The target is the intracellular proteinase inhibitor from Ferrimonas.

Target sequence: MKHLWILTLAMALSGCGSEVATEAASVTPPKAPLQAAETPTLVQETAMSVLTMALEVPNTQWSRDQALPVTLTISNDTEGDTEVTILSGMTADLVMTGAEGVVWQFSHEMMFTQALREWYIGAGTVKTLSFTISSERLSALAPGKYTLQAVLNTREHPETAPLVIQLK

Starting minibinder sequence: GEEYERFEPDEDIEEFIERLESFELLEELDDSALAYRVRFRGGDEGYAIFDREQNGLRFFRDRDEFEEVLEIYRRR

Predicted structure:
Amino acid sequence: MKHLWILTLAMALSGCGSEVATEAASVTPPKAPLQAAETPTLVQETAMSVLTMALEVPNTQWSRDQALPVTLTISNDTEGDTEVTILSGMTADLVMTGAEGVVWQFSHEMMFTQALREWYIGAGTVKTLSFTISSERLSALAPGKYTLQAVLNTREHPETAPLVIQLK
Amino acid sequence: GEEYERFEPDEDIEEFIERLESFELLEELDDSALAYRVRFRGGDEGYAIFDREQNGLRFFRDRDEFEEVLEIYRRR
């Protein structure tokens, strides 16, 4: 019986996340047929910050007795496709900070696989990630101002601008 | 800020599963999540949600917390 439910979980873990890096952007010509006049912007090193990230909550005034949904949007607003390497099963982390420091962190509630993943983000597309902070976690906090910030789990660890909320 | 605490890879889903005596699927949400009842070898019980979007497993000891979070997944 253990093998059956392990297989079920394994199939779930092999889920989506991978718009596999398309061959269209990673052509391997046998030779460089052109002089390298234009570096393709496939990796877009000058555009490592081409991804625009933002956090959203339903209301920045929030009651601690209700679970808080948080949405991270990641946009490729450029003309070129991009691919980033996610350093583990965790795509992004979310950190809540209060007056005395970090009071909650998404990654501390989750278990992930350890495999690297490639994440393909087409030109002009948007990806979303959702987080939930339970009311049990929120009710343990004092009322007051808190800051949310997400971090993408890539080599550069880009961060969102902080989002201030008021917990009541 | 560079001073956030990185995910610690010393416990993964396979290590968690090895601690379980049973692992029962309760509900399957096609695009968002799988929900489970879990029982540990020491007799403790709980619940888990696999988040398809985040590729992570979240454990809950408290049923009310589990149901609250699961309801968020149902509404996605």

All structures and binding effects are model predictions, and experiments might show otherwise.

Once I13V and E68S are made in the starting binder, the first parent, the predicted interaction is severely undermined. In the parent, Ile13 rests against target Met111, while Glu68 hydrogen-bonds to target Ser135 and the Ala67 backbone. Both mutations shorten a contacting side chain, so either could explain why the model finds no reliable placement for this design.

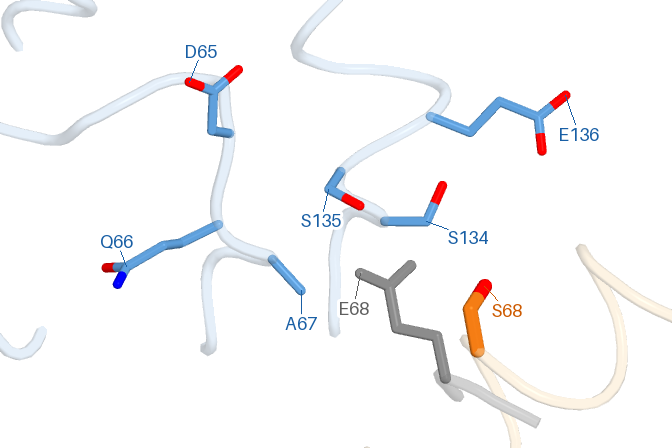
E68S near target Ala67 and Ser135, with the old side chain gray, the new one orange and target residues blue. Here and below, any dashes link polar atoms that lie close in one sampled model; the text goes by what most predictions agree on, which may be fewer bonds.

The effect of E21K with D51R is predicted to be strongly unfavorable. Binder Glu21 has no stable partner on the target, and Asp51 only grazes target Met110 and Ser130. Reversing both charges may disturb the binder's fold or electrostatics, but the bound arrangement becomes uncertain and these sparse contacts do not explain the loss.

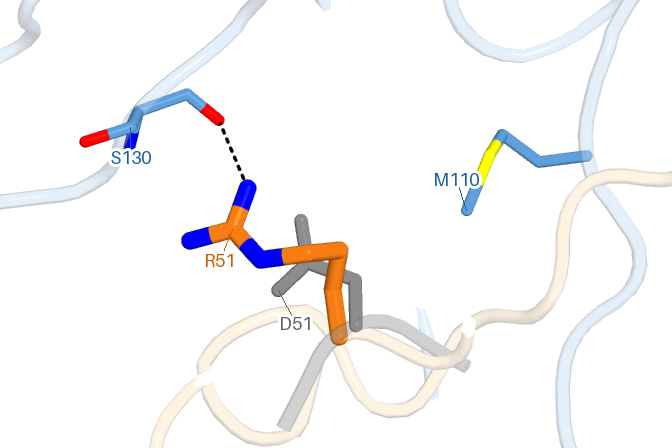
D51R with target Met110 and Ser130.

As a variant of the parent, the E53L and L57R design is a weaker predicted binder. Leu53 stays against target Leu129 and gains a backbone hydrogen bond to target Thr91, but loses the glutamate's bond to the target Ser130 backbone. Arg57 keeps the backbone pairing with target Met111, yet its side chain lies against target Leu9 instead. Binder Glu11 also leaves that methionine as the pose shifts, so poorer burial of it may contribute.

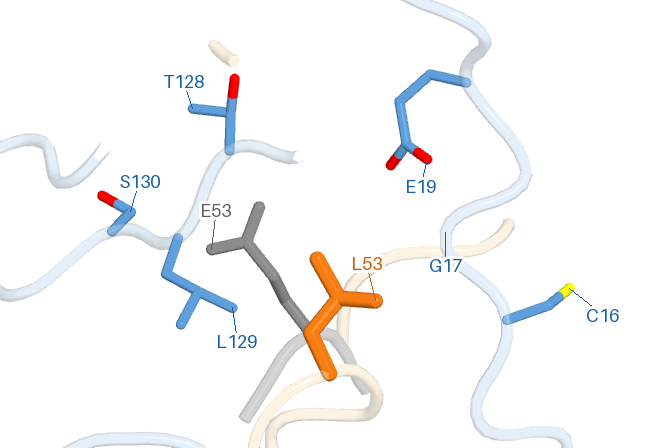
E53L beside target Thr128, Leu129 and Ser130.

With L57P and R58Q in place, the binder is predicted to fall far short of the parent, and it cannot be docked with confidence. Proline lacks the amide hydrogen used in strand pairing and could disrupt the backbone bond to target Met111. Glutamine lacks the charge with which binder Arg58 forms a salt bridge to target Glu109. The two effects cannot be separated.

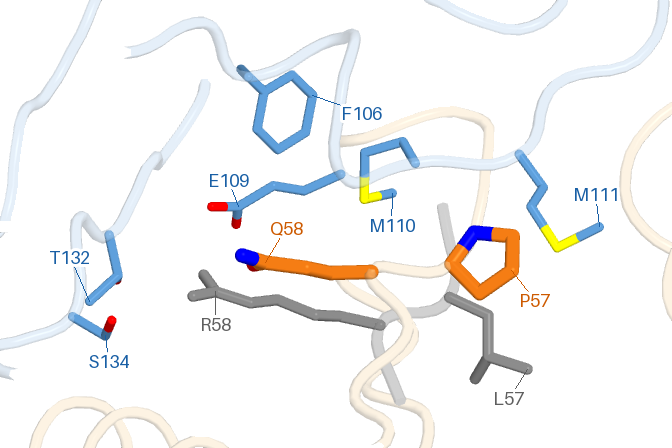
L57P and R58Q near target Glu109, Met110 and Met111.

If the binder takes on D12Q and R58M, its engagement is expected to be greatly impaired. No dependable complex emerges. The parent's Asp12 only skims the target, whereas Arg58 contacts target Glu109 and Met110 and hydrogen-bonds to the Thr132 backbone. Methionine is long but supplies neither that bond nor the salt bridge. A second large loss suggests that the arginine matters, although neither design changes it alone.

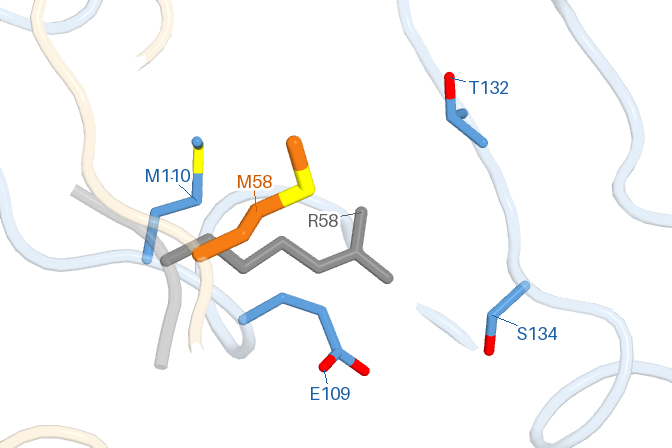
R58M among target Glu109, Met110 and Thr132.

Once D12T and F23R are made, the modelled interaction is strengthened, and this design becomes the parent. Thr12 only brushes target Thr113, and position 23 has no persistent contact before or after. The binder shifts, bringing its Phe7 against target Met111 and Thr113 and into a backbone hydrogen bond with Gln114, while binder Glu11 and Ile13 leave the methionine. The benefit appears indirect and cannot be assigned to either mutation.

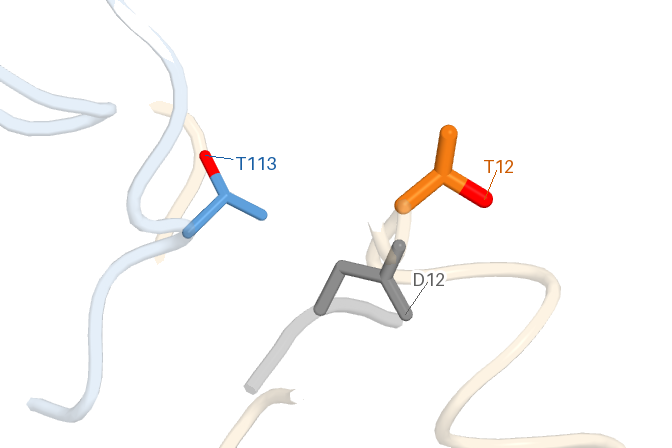
D12T near target Thr113, with the old binder laid onto the new pose.

For G56M with E68Y, the computed effect is highly unfavorable, leaving no well-defined binding mode. Binder Gly56 lies close to target Met110, Met111 and Phe112, where a long side chain may not fit. Tyrosine at 68 removes the carboxylate that bonds to target Ala67 and Ser135, as serine did earlier. Crowding and lost hydrogen bonds are both plausible causes.

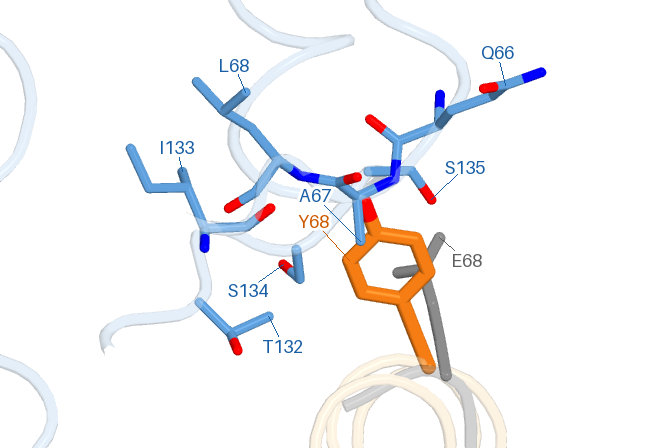
E68Y near target Ala67 and Ser135, with the variant laid onto the parent's pose.

The design carrying Q54S and E65R is predicted to be a much weaker binder than its parent. Ser54 still meets target Phe106 but loses the glutamine's hydrogen bonds to the target backbone at Thr91 and Ala92. Arg65 turns a repulsion with target Glu136 into a salt bridge while giving up a bond to target Ser134. Binder Phe7 also loses contacts as the pose moves. The new charge pair seems insufficient to offset these losses.

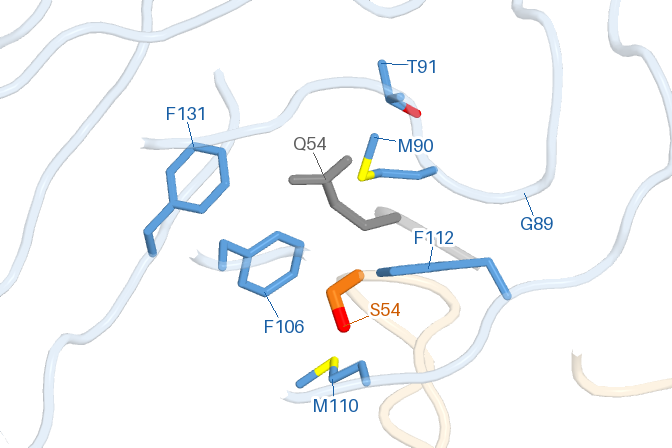
Q54S near target Thr91 and Phe106.

With F7L and T12V in place, the modelled binder underperforms the parent by a wide margin. Leu7 retains none of the phenylalanine's contacts along the target loop from Met111 to Gln114, while Val12 settles against target Met111 and Gln114 in a shifted pose. Contact thus passes from one binder position to the other, which does not by itself explain so large a drop.

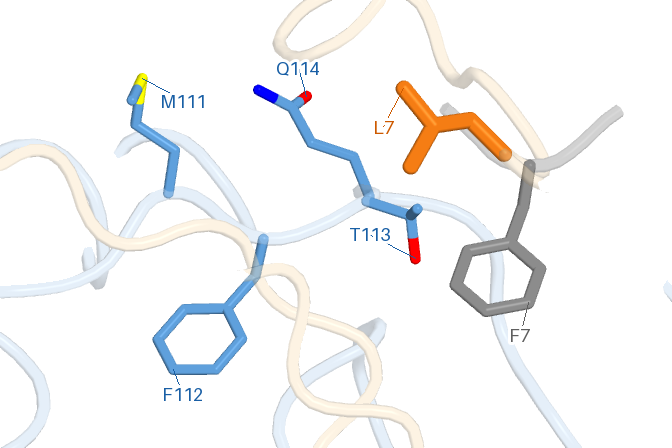
F7L beside the target loop from Met111 to Gln114.

If the binder acquires Q54R and R76Y, predicted engagement is sharply impaired. Arg54 leaves target Thr91, Ala92 and Phe106 for Met110 and the Ser130 backbone. Tyr76 swaps a marginal contact with target Ser130 for equally faint ones with Leu4 and Trp5. The cost may lie in the accompanying shift, which breaks the bonds from binder Glu53 and Glu68 to the target backbone at Ser130 and Ala67, respectively.

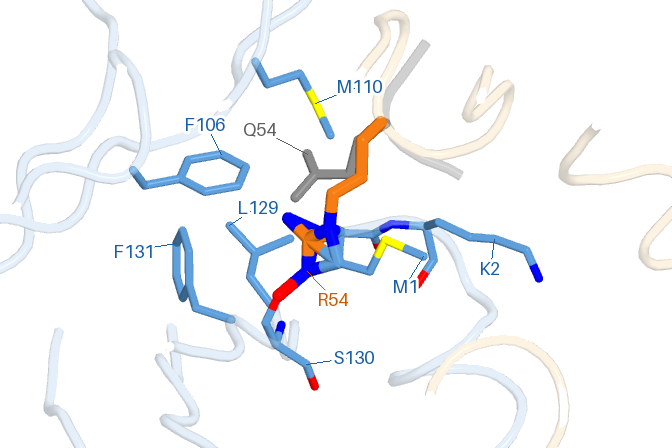
Q54R near target Phe106, Met110 and Ser130, with the old binder laid onto the new pose.

Once F7I and E65R are made, the predicted interaction stays about as strong, and the parent is retained. Ile7 leaves the target loop around Met111, which binder Glu11, Thr12 and Ile13 now cover. Arg65 again pairs with target Glu136, but sits near the like charge of target Arg137. Gains and losses may cancel, and neither losing Phe7 nor adding Arg65 is necessarily costly.

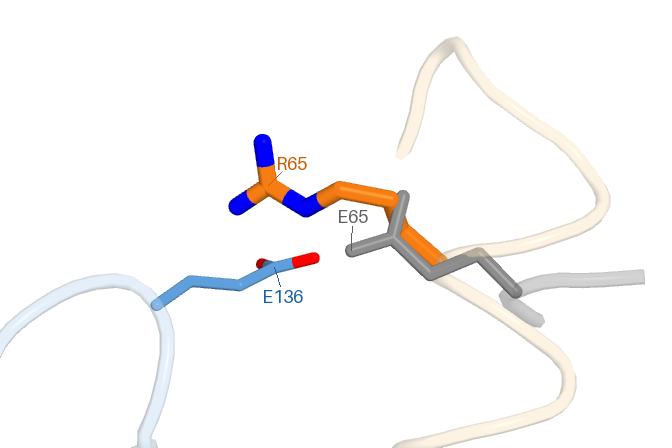
E65R beside target Glu136, with the old binder laid onto the new pose.

The modelled effect of N55D with R76S is unfavorable. Asp55 preserves the asparagine's contact with target Gly89 and backbone pairing with Thr113, while Ser76 loses a slight contact with target Ser130. As the binder moves, its Tyr4 reaches target Asp93 and Val95, and its Phe7 releases target Met111, Thr113 and Gln114. These exchanges point to no single cause.

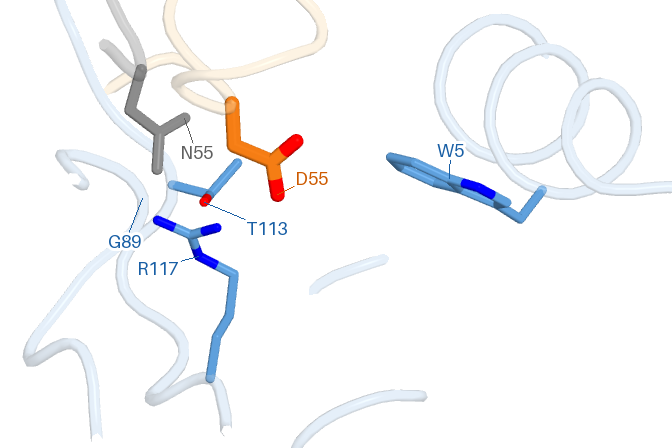
N55D near target Gly89 and Thr113, with the old binder laid onto the new pose.

As a variant of the parent, the F7N and F50Y design is a stronger predicted binder, and both mutations are carried forward. Neither new residue holds a lasting target contact. With the ring at position 7 gone, binder Glu11 and Ile13 return to target Met111, and binder Thr12 meets target Gln114. The same contacts appeared with F7I and E65R without a gain, so they do not fully explain this one. An effect of Tyr50 within the binder is possible.

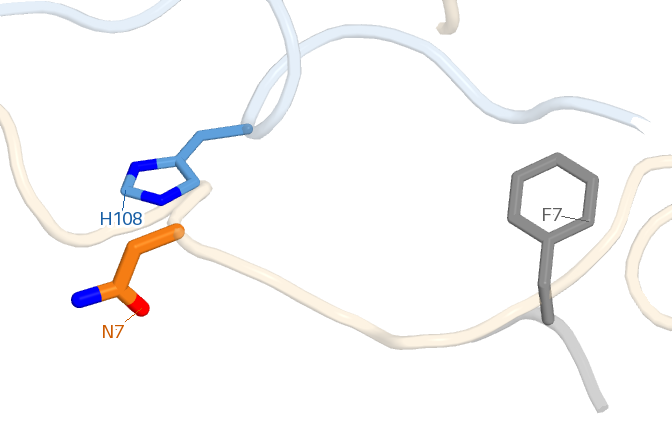
F7N with target His108, with the old binder laid onto the new pose.

With F16L and E24T in place, the binder is expected to do far worse than the new parent, and its position on the target is unresolved. In the parent, Phe16 lies against target Met111, whereas Glu24 makes no regular contact. Leucine may cover the methionine less well than an aromatic ring, though a structural effect of Thr24 cannot be excluded.

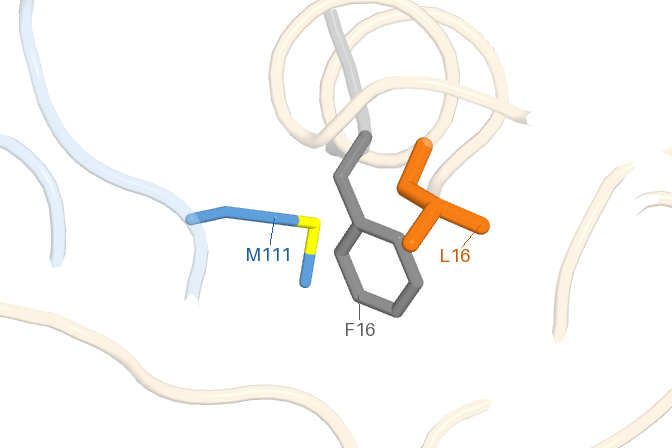
F16L beside target Met111, with the variant laid onto the parent's pose.

If the binder takes on Y4L and E53Y, its computed engagement is heavily impaired. Position 4 has no consistent target contact in either design. Tyr53 remains against target Leu129 but loses the glutamate's hydrogen bonds to the backbone and side chain of target Ser130, and binder Gln54 switches from that backbone to target Ala92. As with E53L, the result suggests that nonpolar contact cannot replace these polar bonds.

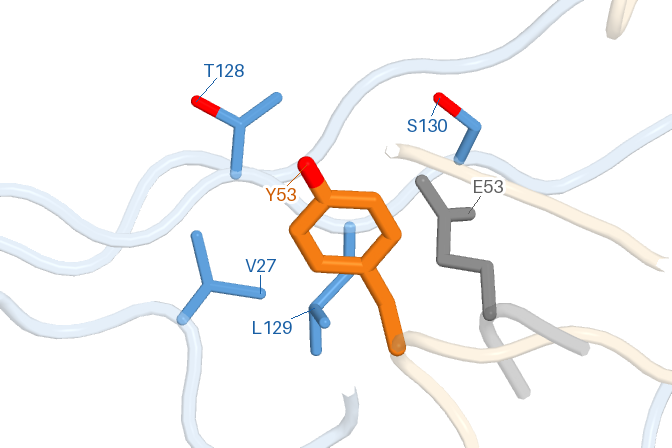
E53Y beside target Leu129 and Ser130.

Once E3Y and L25Y are made, the predicted interaction is much weaker. Neither position engages the target steadily, before or after. The pose shifts, costing binder Glu53 a hydrogen bond to target Ser130 while bringing binder Arg76 against that serine. These small changes do not account for the size of the loss.

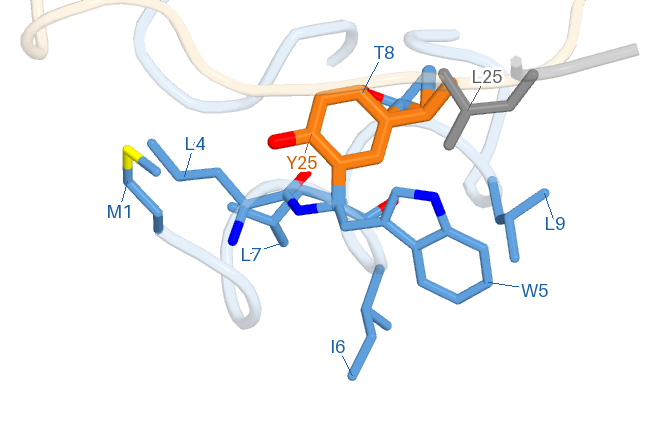
L25Y with target Leu4, Trp5 and Leu9.

For E21V with R52K, the predicted effect is unfavorable. Val21, like the glutamate before it, has no firm contact, and Lys52 gains only a glancing one with target Ser18. Binder Gln54 adds a contact with target Phe131 in the altered pose. Nothing in these contacts explains the decline.

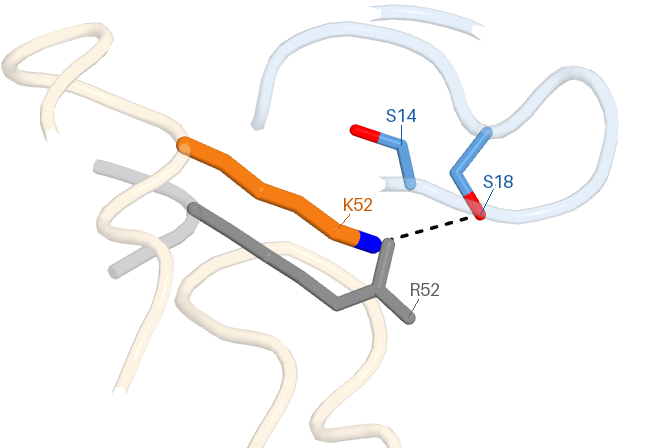
R52K near target Ser14 and Ser18.

The design carrying D30G and Q54N is a stronger predicted binder than the parent and replaces it. Position 30 lies in a loop with no stable target contact. Asn54 gives up target Leu129 but keeps the Phe106 contact and the Ser130 backbone bond. In the adjusted pose, binder Arg6 reaches target His108, binder Glu53 bonds to the target Leu129 backbone, and binder Arg76 meets target Ser130, although binder Arg58 loses its bond to target Thr132. The shorter amide may allow a closer fit, but Gly30 could also contribute.

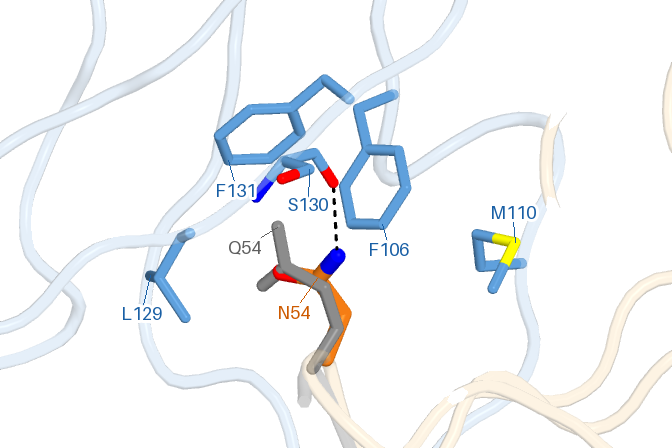
Q54N among target Phe106, Leu129 and Ser130.

This last design is the best overall, combining F7N, D12T, F23R, D30G, F50Y and Q54N. It is predicted to bind far better than the starting design, and its interface is modelled with confidence.

Final sequence: GEEYERNEPDETIEEFIERLESRELLEELGDSALAYRVRFRGGDEGYAIYDRENNGLRFFRDRDEFEEVLEIYRRR

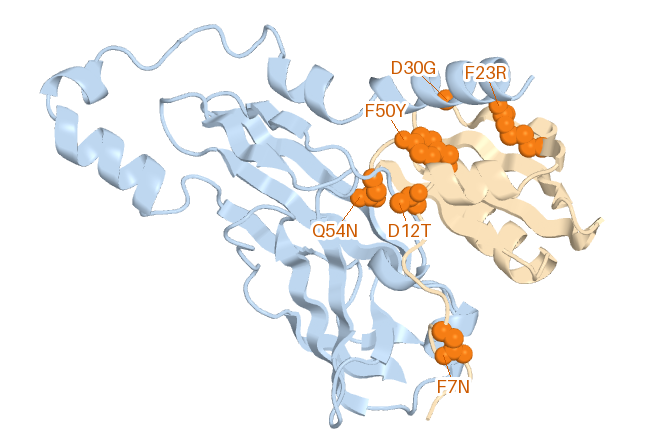
The final complex, with the target pale blue, the binder pale orange and side chains that differ from the start as orange spheres.

The predictions favor a binder that surrounds target Met111 with hydrophobic side chains, here Ile13, Phe16 and Leu57, and pairs its backbone with target Met111 and Phe112. They also favor polar partners for the target strand around Ser130: a carboxylate at binder position 53 and a short amide at 54, which also contacts target Phe106. Binder Arg58 supplies a positive charge for target Glu109, and binder Glu68 hydrogen-bonds to target Ser135. Position 65 appears more tolerant, facing the opposite charges of target Glu136 and Arg137.

The predictions disfavor designs that shrink the side chains around target Met111, put proline or arginine at binder position 57, add bulk at Gly56, or replace Glu53, Arg58 or Glu68. Every mutation was tested alongside another, so these preferences remain inferences. Several gains and losses also follow mutations with little direct target contact, so each change is best judged by its predicted effect on the whole interface.